Interviewer: The target is a DUF2867 domain-containing protein from unclassified Hyphomicrobiales, or possibly one domain of it: MSLKDHQMTKVHAIKPEAGVSKILIGADFIDAYRVTVAAIGLEAADAARLMLAQPPGWVDRLMALRNALVTPFGLKTGLGVDDHHEKIGIFPIQSVTPSRVVLGLEDKHLDFRLVVDVAGTGVGSQVTATTLVRRHNLLGRIYLTAILPFHKRIVRSLLRRVATP

The starting minibinder is: DDEDDDDDDDEDDELTEEEFRAMFRWFRGVMRFFLRLLRRLRRSGASRKAIENVLSFLDLFMMEFALFAQLYYDYIRRNQ

The predicted pose of the binder on its target:
């Protein structure tokens, strides 16, 4: 492995690009990470699948348990979308282009988007994962504060998986 | 300190076994807390809106847990 290859696979925190805030109007938290990978012609959906599409089967069982607990109360199943909504992993797809996938949902405590952008570099691809959150209430603020250190570590690690599949 | 935390330049991107165990305990603890809270709200006759608030919060948390679970599965696969 050359020093160049090692440097290219490092995940870097970056300042979110100016136009990204339009993905979630009123977002009050935006954070972004980027990695450069050797794959040429990488599309955003493929990068997102590398990050997100392989949860262990017990995650599905956990979702089924949650659904079973709420069905007798007449509450919604799923994550705010019907079973026919397209997903990557458990994350509902909001939009897909060759260069951008937008995932996320709206919730009473906060709304969130996870945006995966891919840009060609001539010798590889640059993959950026951006998290946007719009908090609606105090509980949403508390949740984000508690989860954020874990979220940052998790997203950085998932993004590195794209560089070393 | 006799160990340099900067010696492993991949630590920010990869979790150690100790970090996975700590994160798993944290996620499990939060899950137990919300499940116990949900049971208490049911027994106390709490409103449907109160129960929906807890479930919505649980759903957000489950999304993060799913992301963590994928990293944990990948860690186990790599170390098998």
């Amino acid at each position: 492995m050359s020093l160049k290859d090692h440097q290219m696979t490092k995940v870097h925190a970056i300042k979110p690009e100016a136009g990204v805030s339009k993905i979630l109007i009123g977002a009050d938290f935006i954070d972004a990470y980027r990695v450069t990978v050797a794959a040429i012609g990488l599309e955003a959906a493929d990068a997102a699948r590398l990050m997100l599409a392989q949860p262990p089967g017990w995650v599905d069982r956990l979702m089924a348990l949650r659904n079973a607990l709420v069905t007798p109360f007449g509450l919604k199943t799923g994550l705010g979308v019907d079973d026919h909504h397209e997903k990557i992993g458990i994350f509902p797809i909001q939009s897909v282009t060759p260069s951008r996938v937008v995932l996320g949902l709206e919730d009473k405590h906060l709304d969130f988007r996870l945006v995966v952008d891919v840009a060609g570099t001539g010798v590889g691809s640059q993959v950026t994962a951006t998290t946007l959150v719009r908090r609606h209430n105090l509980l949403g603020r508390i949740y984000l504060t508690a989860i954020l250190p874990f979220h940052k570590r998790i997203v950085r690690s998932l993004l590195r998986r794209v560089a070393t599949p | 300190d006799d160990e340099d935390d900067d010696d492993d330049d991949d630590e920010d991107d990869e979790l150690t076994e100790e970090e996975f165990r700590a994160m798993f305990r944290w996620f499990r603890g939060v899950m137990r807390f919300f499940l116990r809270l949900l049971r208490r709200l049911r027994r106390s006759g709490a409103s449907r809106k109160a129960i929906e608030n807890v479930l919505s919060f649980l759903d957000l948390f489950m999304m993060e847990f799913a992301l963590f679970a994928q990293l944990y599965y990948d860690y186990i696969r790599r170390n098998q």

Where do they meet?

Designer: The binder's two helices lie against a largely nonpolar surface, including the target's Trp58, Phe91, Tyr143 and Ile154, bordered by arginines. Every structure here is computed, and every binding effect is a prediction rather than a measurement. Replacements are always in the binder, and the residues they touch are the target's. Each mutant is compared with the incumbent, the best design so far.

Interviewer: Take L60P, E64Y and F65H, in the second helix. Leu60 touches Asp107, Leu110 and Tyr143, Glu64 hydrogen-bonds to His151, and Phe65 meets Trp58 and Leu62. Which way does predicted affinity move?

Designer: Sharply downward. Tyr64 keeps the hydrogen bond, but His65 loses Leu62, and Pro60 loses Asp107 and a backbone bond to Tyr143. Proline may strain the helix here.

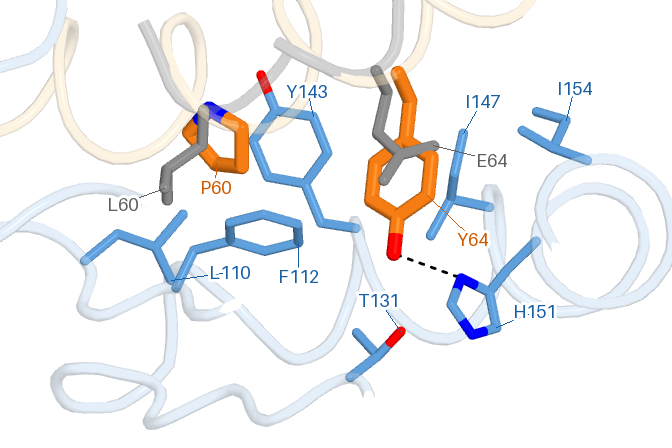
E64Y and L60P near the target's Tyr143 and His151, with old side chains gray, new ones orange and target residues blue. These views use one predicted model apiece and draw its polar contacts as dashes; the text goes by what most predictions agree on, which may be fewer bonds.

Interviewer: Met replaces Phe57, which touches His109, Leu139 and Tyr143, and Ile replaces Gln70, which bonds to Met51's backbone. Would you expect F57M and Q70I to destabilise the complex?

Designer: No, it is likely stabilised, and this becomes the incumbent. Met57 keeps those partners, while Ile70 nestles among Leu52, Pro55 and Leu158, nonpolar surroundings that plausibly suit it better than glutamine.

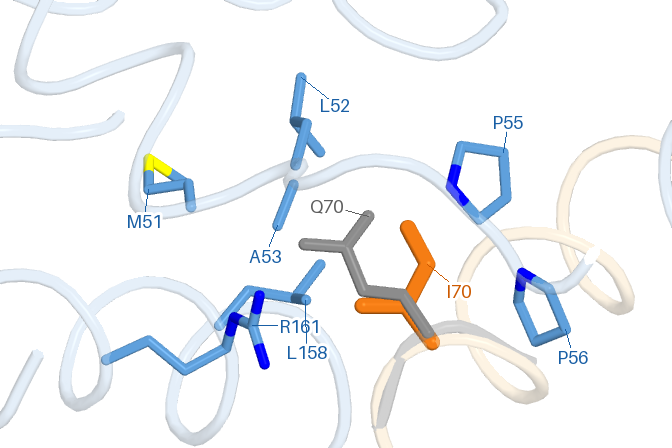
Q70I beside the target's Leu52, Pro55 and Leu158.

Interviewer: Leu60 and Phe61 both contact Tyr143, and Leu67 contacts Phe91 and Leu158. With L60N, F61W and L67A, is predicted binding tighter, looser or the same?

Designer: About the same, so the incumbent stays. Ala67 only grazes the target, but Asn60 and Trp61 both hydrogen-bond to Tyr143, perhaps compensating.

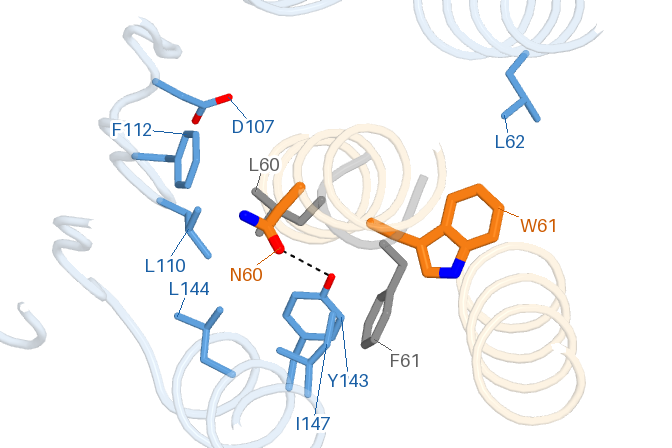
L60N and F61W around the target's Tyr143.

Interviewer: Phe27 touches Ile147, Arg42 touches Phe73, Arg48 bonds to Gly74's backbone, and Arg78 brushes Thr164. Should the binder bind better or worse after F27Y, R42Y, R48K and R78E?

Designer: Worse, apparently. Tyr27 shifts to Phe150 and Ile154, and Tyr42 bonds to Leu69's backbone. Lys48 loses Gly74 and Leu75, possibly loosening the hold on that loop.

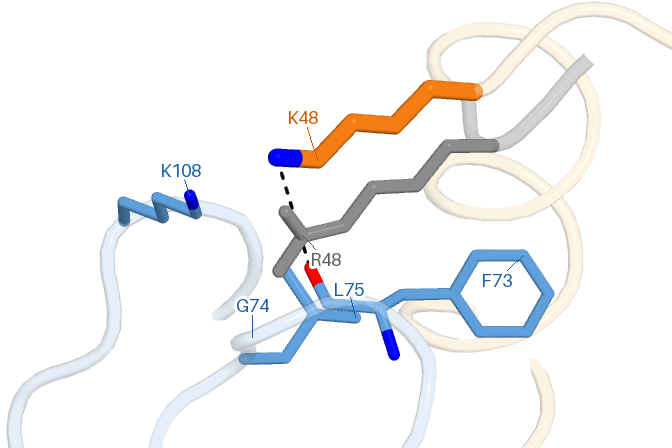
R48K by the target's Phe73, Gly74 and Leu75.

Interviewer: Asp10 has no steady partner, Met23 touches Phe150 and Ile154, Met63 touches Ile90, Phe91 and Phe112, and Phe65 touches Trp58. Where do D10E, M23L, M63Q and F65H send predicted affinity?

Designer: Downward. Glu10 reaches Lys10, but Leu23 loses Ile154 and Gln63 retains only Ile90. A polar amide probably suits that aromatic pocket poorly.

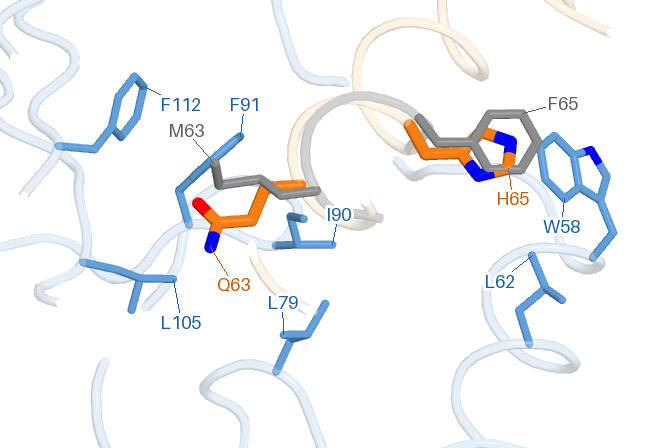
M63Q and F65H near the target's Phe91, Phe112 and Trp58.

Interviewer: Asn53 bonds to Lys108, Met63 occupies that pocket, and Glu64 bonds to His151. Would you expect N53D, M63I and E64P to destabilise the complex?

Designer: No, stability likely stays similar, and the incumbent remains. Asp53 forms a salt bridge with Lys108, and Ile63 contacts Leu79, Phe91 and Leu105. These may offset Pro64 losing His151.

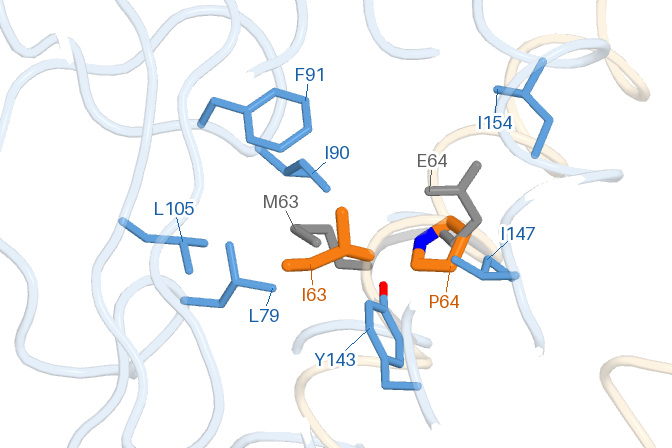
M63I and E64P near the target's Phe91 and Ile147.

Interviewer: Arg48 holds Gly74, Ile70 lies in its nonpolar patch, Tyr73 touches Pro56, and Asp74 pairs with Arg161. What is the predicted verdict on R48H, I70M, Y73I and D74I?

Designer: Much looser. His48 gives up Gly74, Met70 trades Pro55 and Leu158 for Gly89 and Ile90, and Ile74 cannot form a salt bridge. Any of these could contribute.

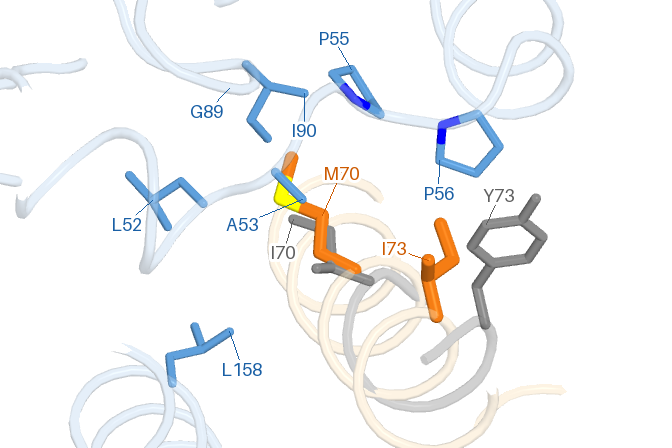
I70M and Y73I near the target's Leu52, Pro56 and Ile90.

Interviewer: Asp59 pairs with Arg66, and Leu67 touches Phe91 and Leu158. Is binding expected to be better or worse after D59N and L67V?

Designer: Worse. Val67 adds Ile154, while Asn59 reduces the salt bridge to a hydrogen bond. Since an earlier mutant tolerates Ala67, I suspect the lost charge.

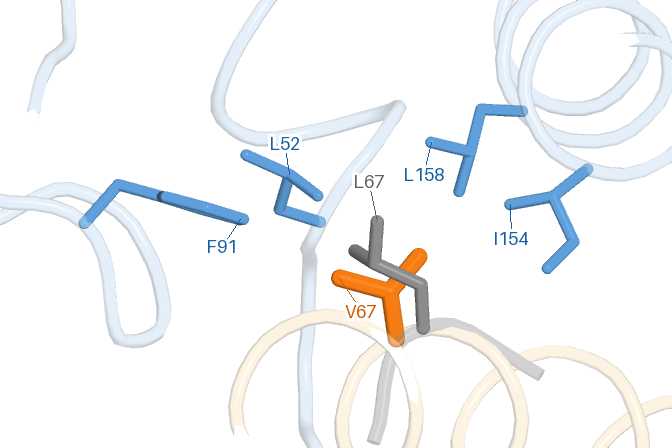
L67V among the target's Phe91, Ile154 and Leu158.

Interviewer: Asp8 pairs with Lys10. In the first helix, Glu19 pairs with Arg153 and Met23 covers Phe150 and Ile154. Which way does computed affinity go with D8E, E19M and M23A?

Designer: Steeply downward. Both salt bridges vanish, and Ala23 scarcely reaches Phe150, which probably weakens that helix's anchorage.

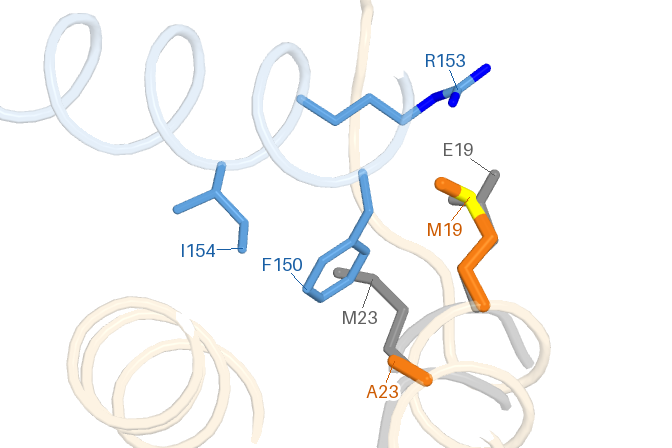
M23A and E19M facing the target's Phe150, Arg153 and Ile154.

Interviewer: Arg42 touches Phe73, Leu60 sits between Asp107 and Tyr143, Ala69 meets Pro56 and Trp58, and Leu71 meets Ile154, Ser157 and Leu158. Would you expect R42K, L60F, A69V and L71M to destabilise the complex?

Designer: Yes, likely severely. Phe60 gains Phe112 but loses Asp107, His109 and the backbone bond to Tyr143, while Met71 loses Leu158. Extra bulk may displace the helix.

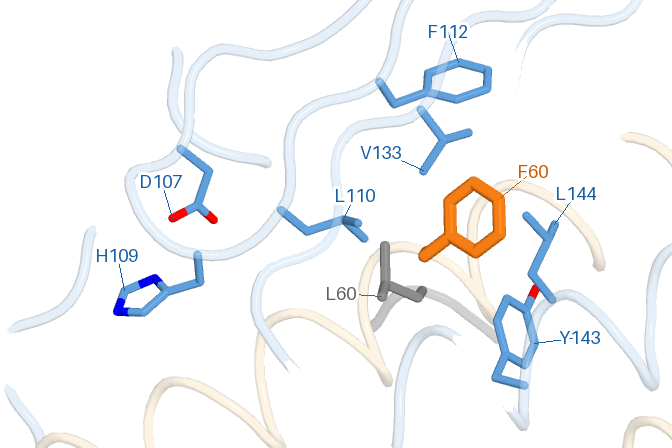
L60F among the target's Leu110, Phe112 and Tyr143.

Interviewer: Phe65 rests on Trp58, and Ile70 on Leu52, Pro55 and Leu158. Is the prediction for F65Y and I70V tighter, looser or unchanged?

Designer: Looser. Both keep their partners and Tyr65 adds Leu62, so their contacts don't explain it.

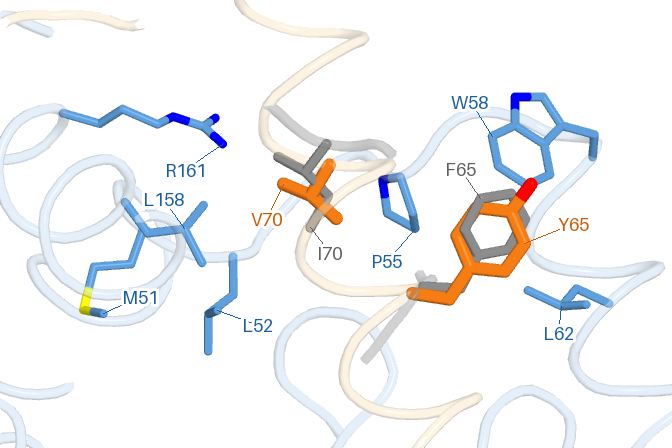
I70V and F65Y near the target's Leu52, Leu158 and Trp58.

Interviewer: Asp10 is free, Glu19 pairs with Arg153, and Met62 touches the target's Leu62, Met63 and Arg66. Should it bind better or worse after D10N, E19S and M62S?

Designer: Worse, apparently. Ser19 offers Arg153 only a hydrogen bond, and Ser62 retains just Arg66. Lost charge and lost nonpolar packing are both plausible causes.

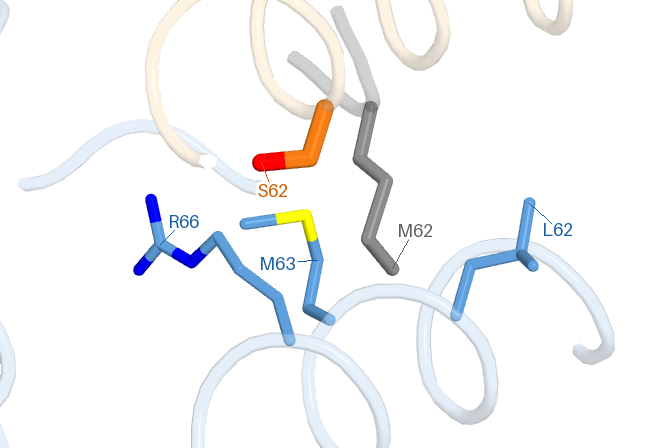
M62S opposite the target's Leu62, Met63 and Arg66.

Interviewer: Asn53 bonds to Lys108, Ser56 bonds to Asp107, and Leu58 has no steady partner. How does predicted affinity move with N53D, S56G and L58Y?

Designer: Upward, and all three carry forward. Gly56 makes little contact, but Asp53 pairs with Lys108, and Tyr58 bonds to Leu62's backbone and lies against Arg66. That added reach may matter, since the earlier Asp53 mutant shows no gain.

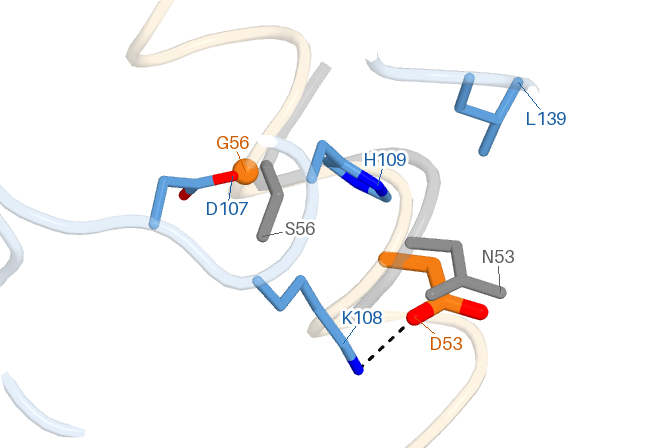
N53D and S56G beside the target's Asp107, Lys108 and His109.

Interviewer: Arg39 brushes Leu69, Leu55 touches Arg66 and Val70, and Met57 touches His109, Leu139 and Tyr143. Would you expect R39F, L55Q and M57Y to destabilise the complex?

Designer: Yes, that is likely. Yet Gln55 and Tyr57 keep their partners and add hydrogen bonds to the backbones of Lys76 and Leu139, so the cause is unclear.

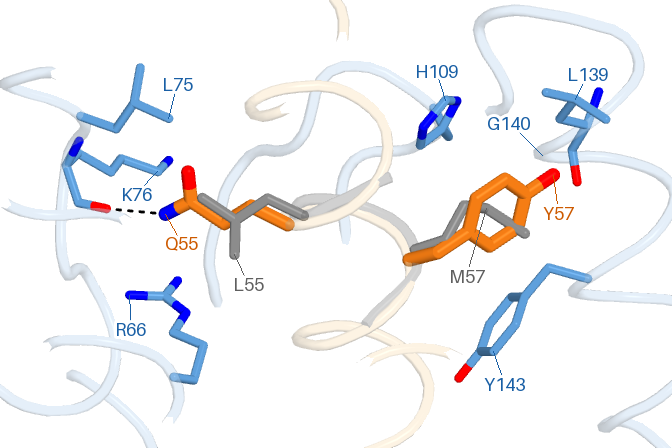
M57Y and L55Q near the target's Leu139, Tyr143 and Lys76.

Interviewer: Glu52 touches Leu75, Leu60 and Phe61 flank Tyr143, and Glu64 bonds to His151. What verdict is predicted for E52Q, L60K, F61H and E64M?

Designer: Looser. Lys60 makes only glancing contact, His61 loses Ile147, and Met64 loses the hydrogen bond. A charge at position 60 may fit poorly.

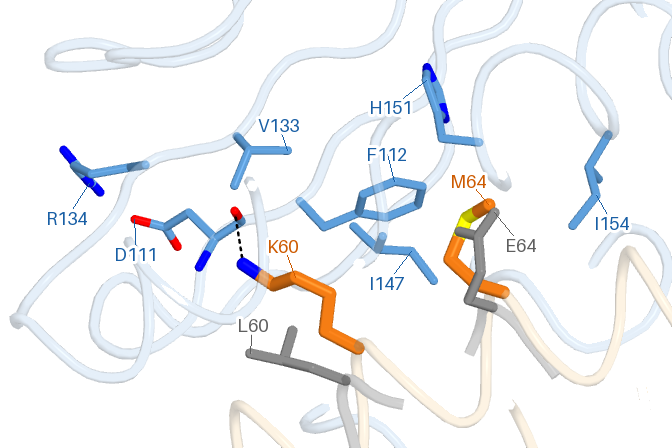
L60K and E64M near the target's Phe112 and His151.

Interviewer: Phe27 spans Ile147, Phe150 and Ile154, Glu52 touches Leu75, Glu64 bonds to His151, and Phe65 meets Trp58 and Leu62. Is modelled binding better or worse after F27Y, E52V, E64H and F65M?

Designer: Worse. Tyr27 keeps only Phe150, Met65 only Trp58, and His64 lacks the hydrogen bond. Thinner packing may be responsible.

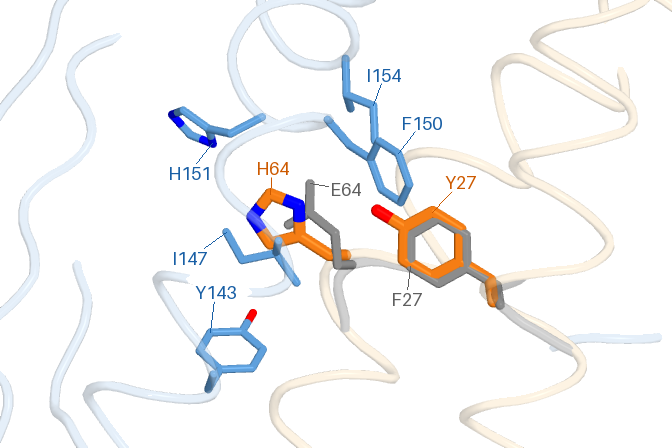
E64H and F27Y by the target's Ile147, Phe150 and His151.

Interviewer: Leu55 touches Arg66 and Val70, Tyr58 bonds to Leu62, Glu64 bonds to His151, and Leu71 touches Ile154, Ser157 and Leu158. Where does predicted affinity go with L55A, Y58F, E64K and L71V?

Designer: Upward, giving a new incumbent. Ala55 and Val71 shed contacts, Phe58 lies against Leu62 and Arg66, and Lys64 keeps the His151 bond. Lysine's long aliphatic stem may suit neighbouring Ile147, though no single replacement can be credited.

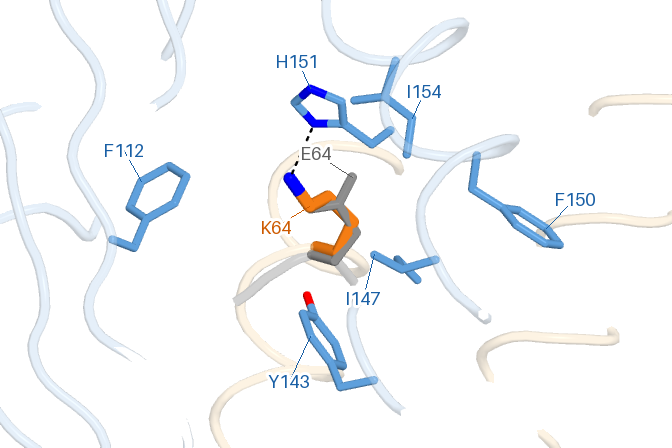
E64K beside the target's Ile147 and His151.

Interviewer: Which design is best overall?

Designer: That one, predicted to bind far better than the start. It carries N53D, L55A, S56G, F57M, L58F, E64K, Q70I and L71V: DDEDDDDDDDEDDELTEEEFRAMFRWFRGVMRFFLRLLRRLRRSGASRKAIEDVAGMFDLFMMKFALFAIVYYDYIRRNQ

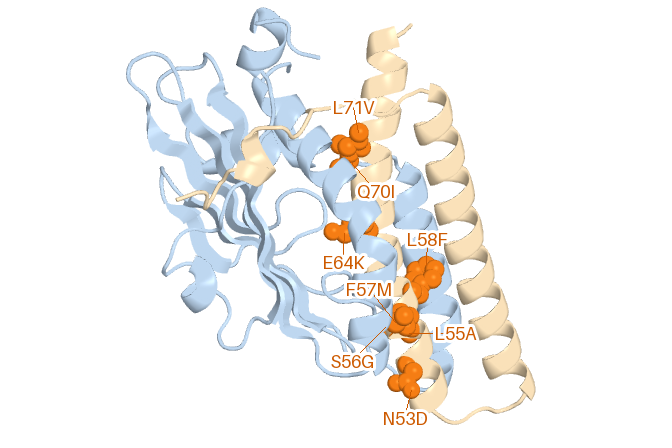
The final complex, with the target pale blue, the binder pale orange and changed side chains as orange spheres.

Interviewer: What does this target want from a binder?

Designer: The predictions favor a nonpolar core: the binder's Met23 and Phe27 against Phe150 and Ile154, Leu60 against Tyr143, Met63 against Phe91, Phe65 against Trp58, and Ile70 against Leu52 and Leu158. They also favor an aromatic at 58 and a hydrogen-bonding partner for His151 at 64.

Around that core, they favor Arg48 on the target's Gly74 loop and acids at binder positions 19, 53, 59 and 74, facing Arg153, Lys108, Arg66 and Arg161. They argue against neutralising those acids, shrinking 23 or 62, making 63 polar, or putting proline, phenylalanine or lysine at 60. Because replacements always come in groups, each preference remains an inference.